Biochemist: The target is a bacterial putative periplasmic or secreted lipoprotein: MPKRYTSRELIKLAEEYGWELVSVKGDHHNFKHQESRFVVTIVHPQKDVPIGRAVNTVKKIKLEVK

The starting antibody Fv, numbered sequentially along each chain, is: VH: QVQLQESGPGLVKPSETLSLTCTVSGGPLRSKYRFLGWIRQPPGKGLEWIGSISHSGRTYYNPSLKSRVTISVDTSKNQFSLKMNSMTAADTAVYYCARQQSIVSDDENYIESVYLNYWGQGTLVTVSS VL: QSALTQPPSVSGAPGQRVAISCTGSSANLLNGDFIHWYQQLPRTAPKLLIYGNYIWSSGVPDRFSGSQSGTSASLVITGLQPEDEADYFCQSLGQKPFISVFGTGTKVTVL

Co-folded model of the target and the binder:
């Protein structure tokens, strides 16, 4: 069973990997990392992030996506 | 692991110029959303923002200090500096350098906020004859 | 000189809830602003605690929470612990030409 994430856990993971908050639009929190071309967007607060979105977000946070 | 370290004299005579340097390690000094700042705290009192410099070199100063303050960057040494003229006893404080992160508008044309995510340990500067 | 207003001190017994307010000197100072919170343990540098109104910095326990409503912001500590005894400062952008304005600071005492 894949790990379920809250938005707080995803943001914490992003910070641990060196991502920085650069803009907020409504509940959409946009993070950037100087070694990634992606923007990581996390809807916060959200107690149960859909598993597919969480998996994709975690891969981007960990720099596992080209 | 970003680290900031202040350096400079701990004692300054009245009317003289304070000169402090902050050395940044653990990452590049400049980045698009990054500011570099100086904050001070008189003993037993609160925090006062002195000024900041953006990645583009634009400076922002506390209006109450602007006439006496210059902040500059030396990217070759990964350092930024504070100069403050005409020091008085009221300027006795712990001086902190900090790395700051900006939050910008959707079109990136405006700064909506700046927070201080990394702080130096602080250096006490005493103004005394 | 512009500053955000905080109570000088708050106190609580271990396990209790304390709240720290942060208000602007004008009605619009905090309206629409992001509020950040810093913890300063005795004889140490301030440390980022909460940013963007309610986002935890790395290593911050769940018992800390932040909120913003209109012209006021709040830091809440639930389940107060002895190690939470510190000074707490809020901070916002402020009005031009400021890009950083700190609150007056609140000492939290654990009884």

Structural biologist: All the structures and binding effects we discuss are computed predictions, and none is a measurement.

Biochemist: The first design is VH Tyr33→Phe, in CDR-H1. What does the tyrosine touch?

Structural biologist: The starting template has no reliable placement on the target, so I can't assign contacts. The swap is predicted to be damaging, and the variant is also unplaced. Phenylalanine lacks the hydroxyl, but I can't tie that to a lost bond.

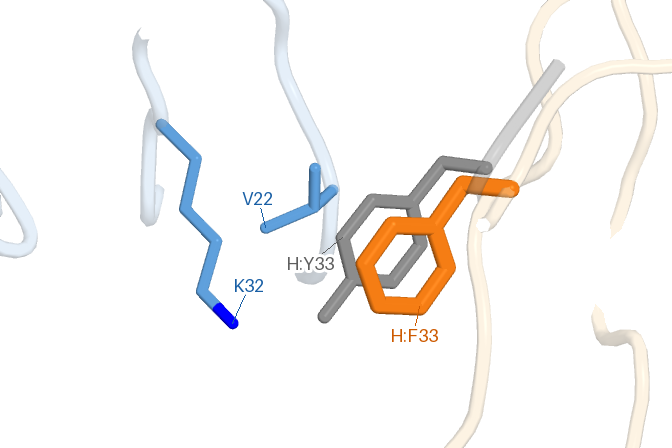
VH Tyr33→Phe with target Val22 and Lys32, the old side chain in gray, the new in orange and target residues in blue. Each close-up shows one of several predicted models, with close polar atoms joined by dashes; the description keeps to bonds found in a majority of the models.

Biochemist: What about VH Ser102→His + Asp106→Tyr, in CDR-H3?

Structural biologist: Neither original residue has a known partner. The pair is predicted to be tolerated, with no real change. Adding two rings leaves the docking uncertain, and the template stays.

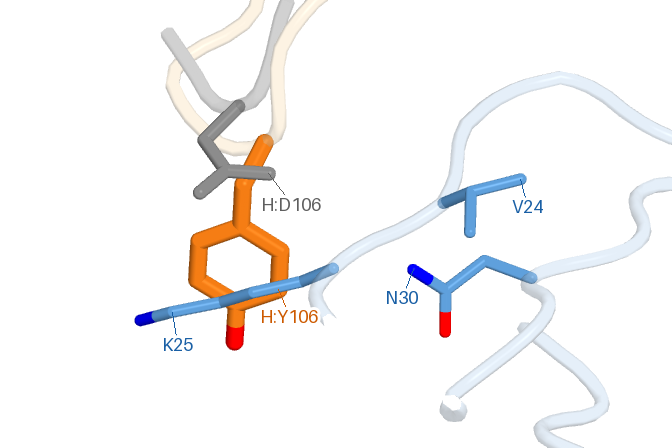
VH Asp106→Tyr with target Val24, Lys25 and Asn30.

Biochemist: And VH Ile103→Val + Tyr115→Asp, in the same loop?

Structural biologist: Their starting contacts are unknown too. Together the swaps are expected to hurt. Both remove nonpolar surface and one adds a charge, but with no dependable complex I can't say which matters.

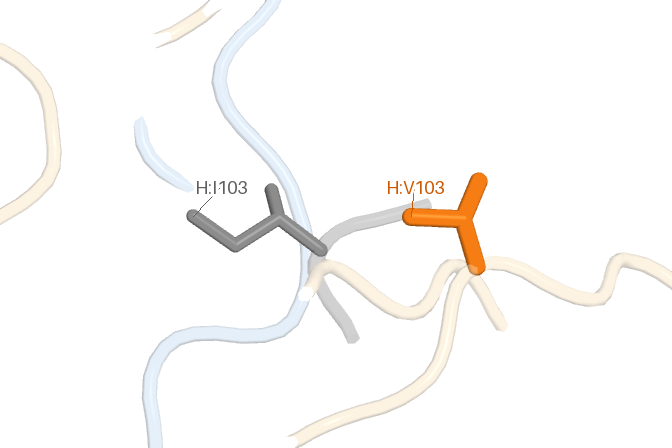
VH Ile103→Val, with the old binder overlaid on the new pose and no target residue near enough to draw.

Biochemist: How does VH Pro28→Leu + Tyr33→Arg fare, in CDR-H1?

Structural biologist: Again I have no partners for the old residues. The predicted effect is negative, and the docking stays unresolved. Both designs replacing VH Tyr33 fall behind, though here the proline swap could be responsible.

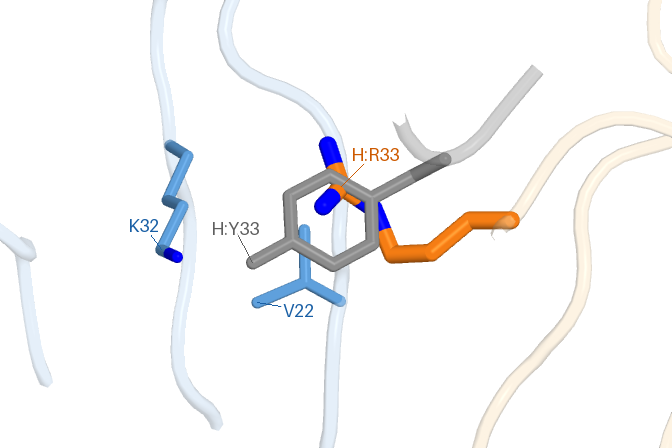
VH Tyr33→Arg with target Val22 and Lys32.

Biochemist: Take VH Ile103→Trp + VL Trp56→Tyr, the latter in CDR-L2.

Structural biologist: Neither starting side chain can be located against the target. This combination is predicted to be damaging. One position grows and the other shrinks, but no trustworthy contacts emerge to explain the result.

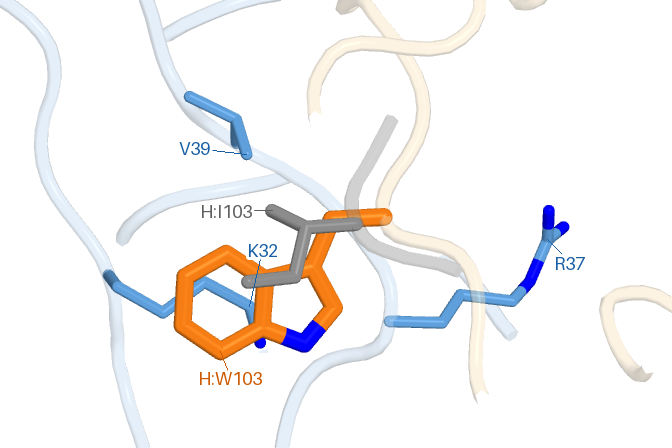
VH Ile103→Trp with target Lys32, Arg37 and Val39, the old binder overlaid on the new pose.

Biochemist: What does VL Phe34→Trp do, in CDR-L1?

Structural biologist: The phenylalanine has no assigned contact, and replacing it is expected to hurt. The larger ring might fit less well, though that is a guess without a settled pose.

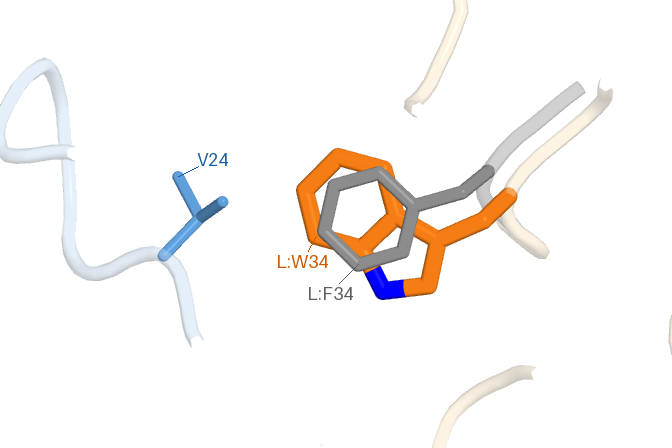
VL Phe34→Trp with target Val24.

Biochemist: And VH Arg34→Lys + VL Phe34→Val?

Structural biologist: These CDR-H1 and CDR-L1 residues also lack defined partners. The predicted effect is negative. Lysine keeps the charge with fewer hydrogen-bond donors, and valine gives up the ring, but the placement is too uncertain to blame either. We keep the starting template.

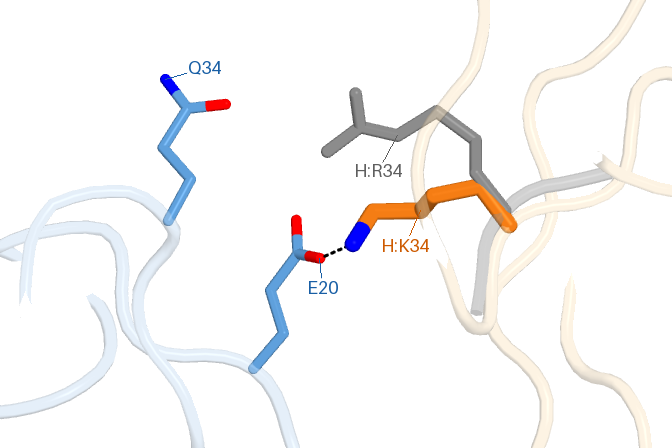
VH Arg34→Lys with target Glu20 and Gln34.

Biochemist: What happens with VH Ser31→Tyr + Asp106→Pro, in CDR-H1 and CDR-H3?

Structural biologist: Neither the serine nor the aspartate has an established contact. The pair is predicted to be strongly advantageous and becomes the template. The Fv now docks convincingly, with VH Tyr31 against Gln34 in a target loop and VH Pro106 against Lys25 on a target strand.

Tyrosine offers a broad packing surface, and proline may stiffen the long CDR-H3. Simply removing the aspartate seems insufficient, since the earlier design with tyrosine there gains nothing. Still, neither swap appears alone, so I can't divide the credit.

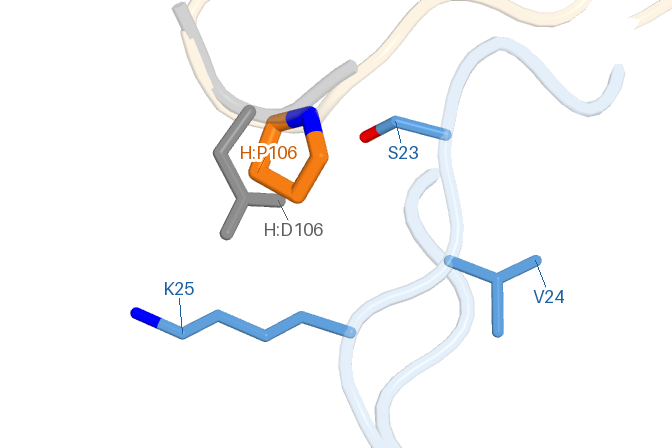
VH Asp106→Pro with target Ser23, Val24 and Lys25.

Biochemist: On that template, what about VH Tyr115→Ile?

Structural biologist: The tyrosine hydrogen-bonds to the backbone of target Leu21. This swap is expected to hurt badly, and the defined pose disappears. Isoleucine has neither the reach nor a polar group for that bond, so the tyrosine probably helps anchor CDR-H3 to the strand.

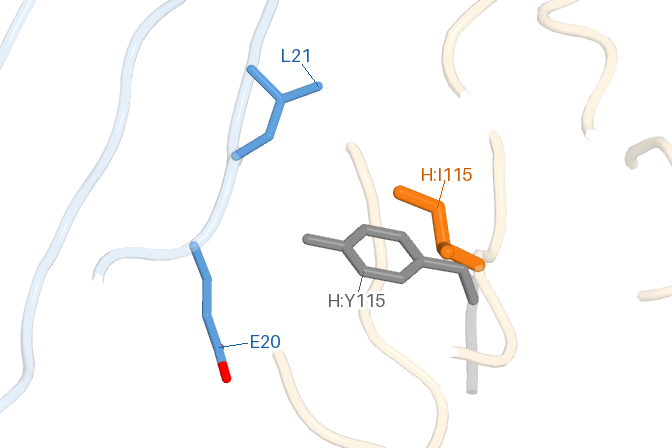
VH Tyr115→Ile with target Glu20 and Leu21.

Biochemist: And VH Ile103→Arg + VL Phe34→Leu?

Structural biologist: The isoleucine rests on target Leu21 and the phenylalanine on target Val24. The predicted effect is strongly negative, with no credible docking left. A charge beside leucine could be costly, as could losing the ring over valine. Every design altering either position has fallen behind, which suggests the originals suit this greasy stretch, though VH Ile103 is never changed alone.

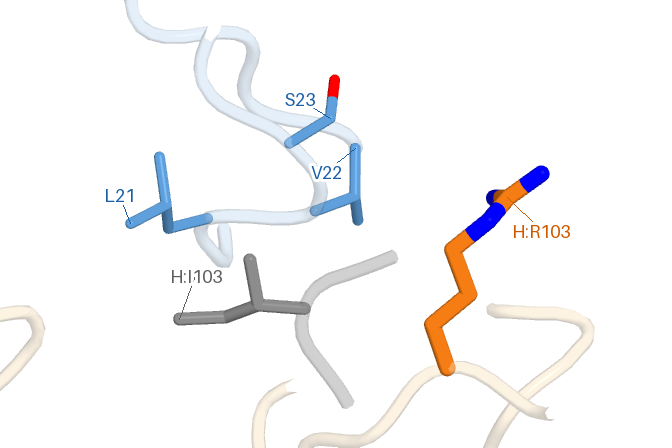
VH Ile103→Arg with target Leu21, Val22 and Ser23, the variant overlaid on the earlier design's pose.

Biochemist: How about VH Arg34→Tyr?

Structural biologist: The arginine makes a salt bridge with target Glu20 and a hydrogen bond to target Gln34. The swap is predicted to be tolerated, leaving things about level. Tyrosine hydrogen-bonds to both residues and packs against them, so a positive charge seems dispensable here.

Elsewhere, VL Asp62 gains a salt bridge with target Lys12, while VH Tyr115 and VH Asn117 lose their hydrogen bonds to the target's Leu21 backbone and Glu20, respectively. These changes may cancel out. The template keeps arginine.

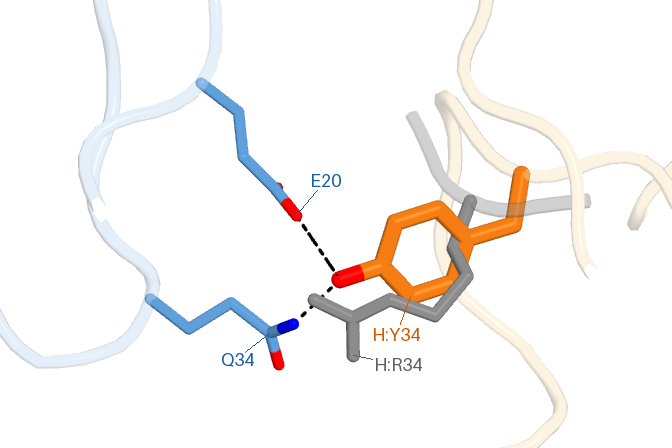
VH Arg34→Tyr with target Glu20 and Gln34.

Biochemist: What of VL Ile55→Leu, in CDR-L2?

Structural biologist: The isoleucine only grazes target Ile11, Leu21 and His29. Leucine is expected to help, and it joins the template. It packs properly against Ile11 on the target's helix and Leu21 on its strand. The two side chains are the same size, so branching farther from the backbone probably fits this hydrophobic patch better.

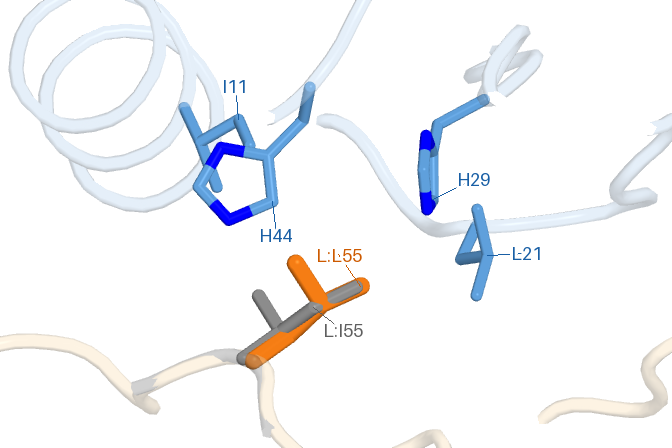
VL Ile55→Leu with target Ile11, Leu21, His29 and His44.

Biochemist: And VH Gln101→Tyr, in CDR-H3?

Structural biologist: The glutamine lies against target Glu20 and hydrogen-bonds to the backbone of target Leu21. Tyrosine is predicted to be severely damaging, and the Fv no longer finds a reliable position. I suspect the rigid ring is too bulky this close to the strand.

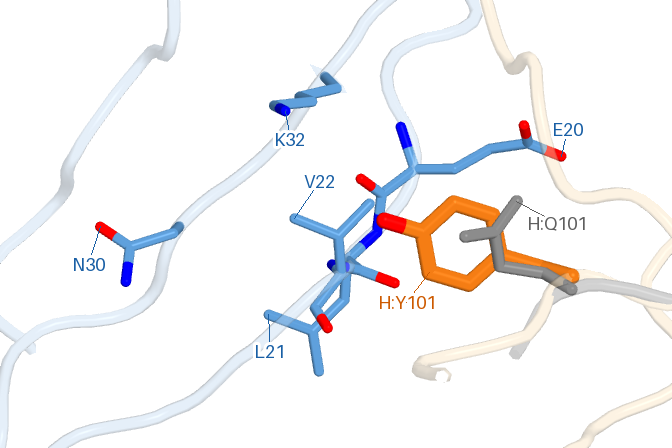
VH Gln101→Tyr with target Glu20, Leu21, Val22, Asn30 and Lys32, the variant overlaid on the earlier design's pose.

Biochemist: What does VH Pro28→Ser do?

Structural biologist: The proline leans on target Gln34. The predicted effect is positive, so serine is carried forward. Its backbone hydrogen-bonds to that glutamine, and VL Trp56 picks up packing against target His44. Removing proline frees an amide NH and loosens the loop, either of which could enable the bond. Leucine would do that too, but its earlier design includes a second swap and lacks a defined pose, so it is no fair comparison.

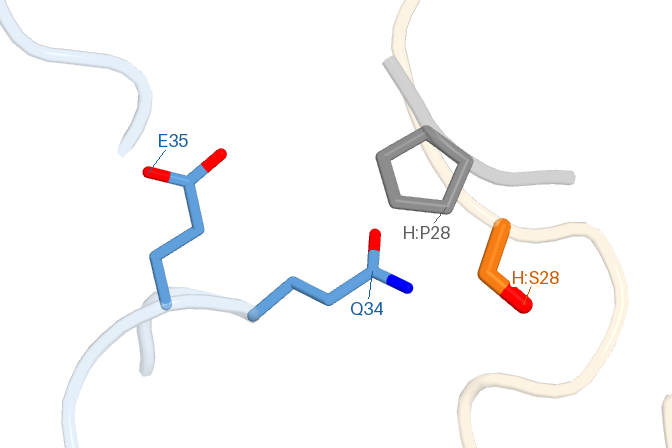
VH Pro28→Ser with target Gln34 and Glu35.

Biochemist: How does VH Gln101→Thr + Val114→Leu come out?

Structural biologist: The glutamine contacts target Glu20 and the Leu21 backbone, while the valine has no persistent partner. The pair is predicted to be advantageous and becomes the template. Threonine gives up the backbone bond but both packs against and hydrogen-bonds to Glu20, and VH Ile103 gains contact with target Val22.

A small polar residue may let the loop sit closer, consistent with tyrosine's poor showing here. VH Leu114 makes no lasting target contact, but it could shape the loop, so threonine can't take sole credit.

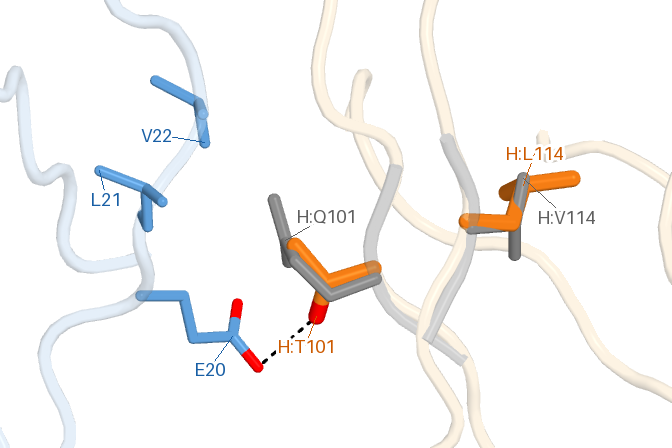
VH Gln101→Thr + Val114→Leu with target Glu20, Leu21 and Val22.

Biochemist: Which design is best overall?

Structural biologist: That latest template, which is predicted to be far better than the start and has a confidently modelled interface. It carries VH Pro28→Ser + Ser31→Tyr + Gln101→Thr + Asp106→Pro + Val114→Leu, together with VL Ile55→Leu.

Its sequence is: VH: QVQLQESGPGLVKPSETLSLTCTVSGGSLRYKYRFLGWIRQPPGKGLEWIGSISHSGRTYYNPSLKSRVTISVDTSKNQFSLKMNSMTAADTAVYYCARQTSIVSPDENYIESLYLNYWGQGTLVTVSS VL: QSALTQPPSVSGAPGQRVAISCTGSSANLLNGDFIHWYQQLPRTAPKLLIYGNYLWSSGVPDRFSGSQSGTSASLVITGLQPEDEADYFCQSLGQKPFISVFGTGTKVTVL

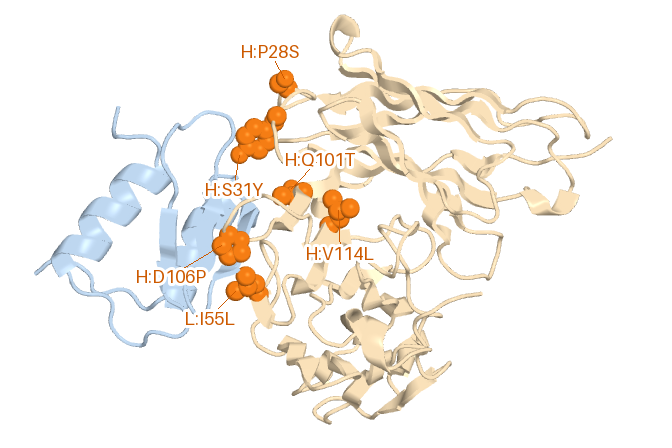
The final complex, with the target in pale blue, the binder in pale orange and side chains that differ from the start as orange spheres.

Biochemist: So what does this target want from a binder?

Structural biologist: The predictions favor a binder that follows the target strand from Glu20 to Lys25. Target Glu20 takes a salt bridge from each of VH Arg34 and Arg99, and hydrogen bonds from VH Thr101 and Asn117. The strand's backbone is engaged too, at Leu21 by VH Tyr115 and at Val22 by the main chain of VH Val104.

The nonpolar side chains want hydrophobic cover: VH Ile103 on target Leu21 and Val22, VL Phe34 on target Val24, and VL Leu55 between target Ile11 and Leu21. VH Pro106 adds packing on target Lys25.

Around that core, VH Tyr31 and the VH Ser28 backbone meet target Gln34, and VH Tyr33 meets target Val22 and Lys32. VL Tyr51 and Tyr54 hydrogen-bond to target Glu15 and His29, respectively, while VL Trp56 and Asp62 engage target Arg8. Many of these contacts are never tested singly.

The predictions argue against a bulky ring at VH 101, losing the tyrosine at VH 115 or VH 33, and enlarging VL Phe34. Less certainly, they disfavor a charge at VH 103 or a smaller side chain at VL 34. They favor well-fitted hydrophobic side chains beside the strand, with a compact polar residue at VH 101 facing target Glu20.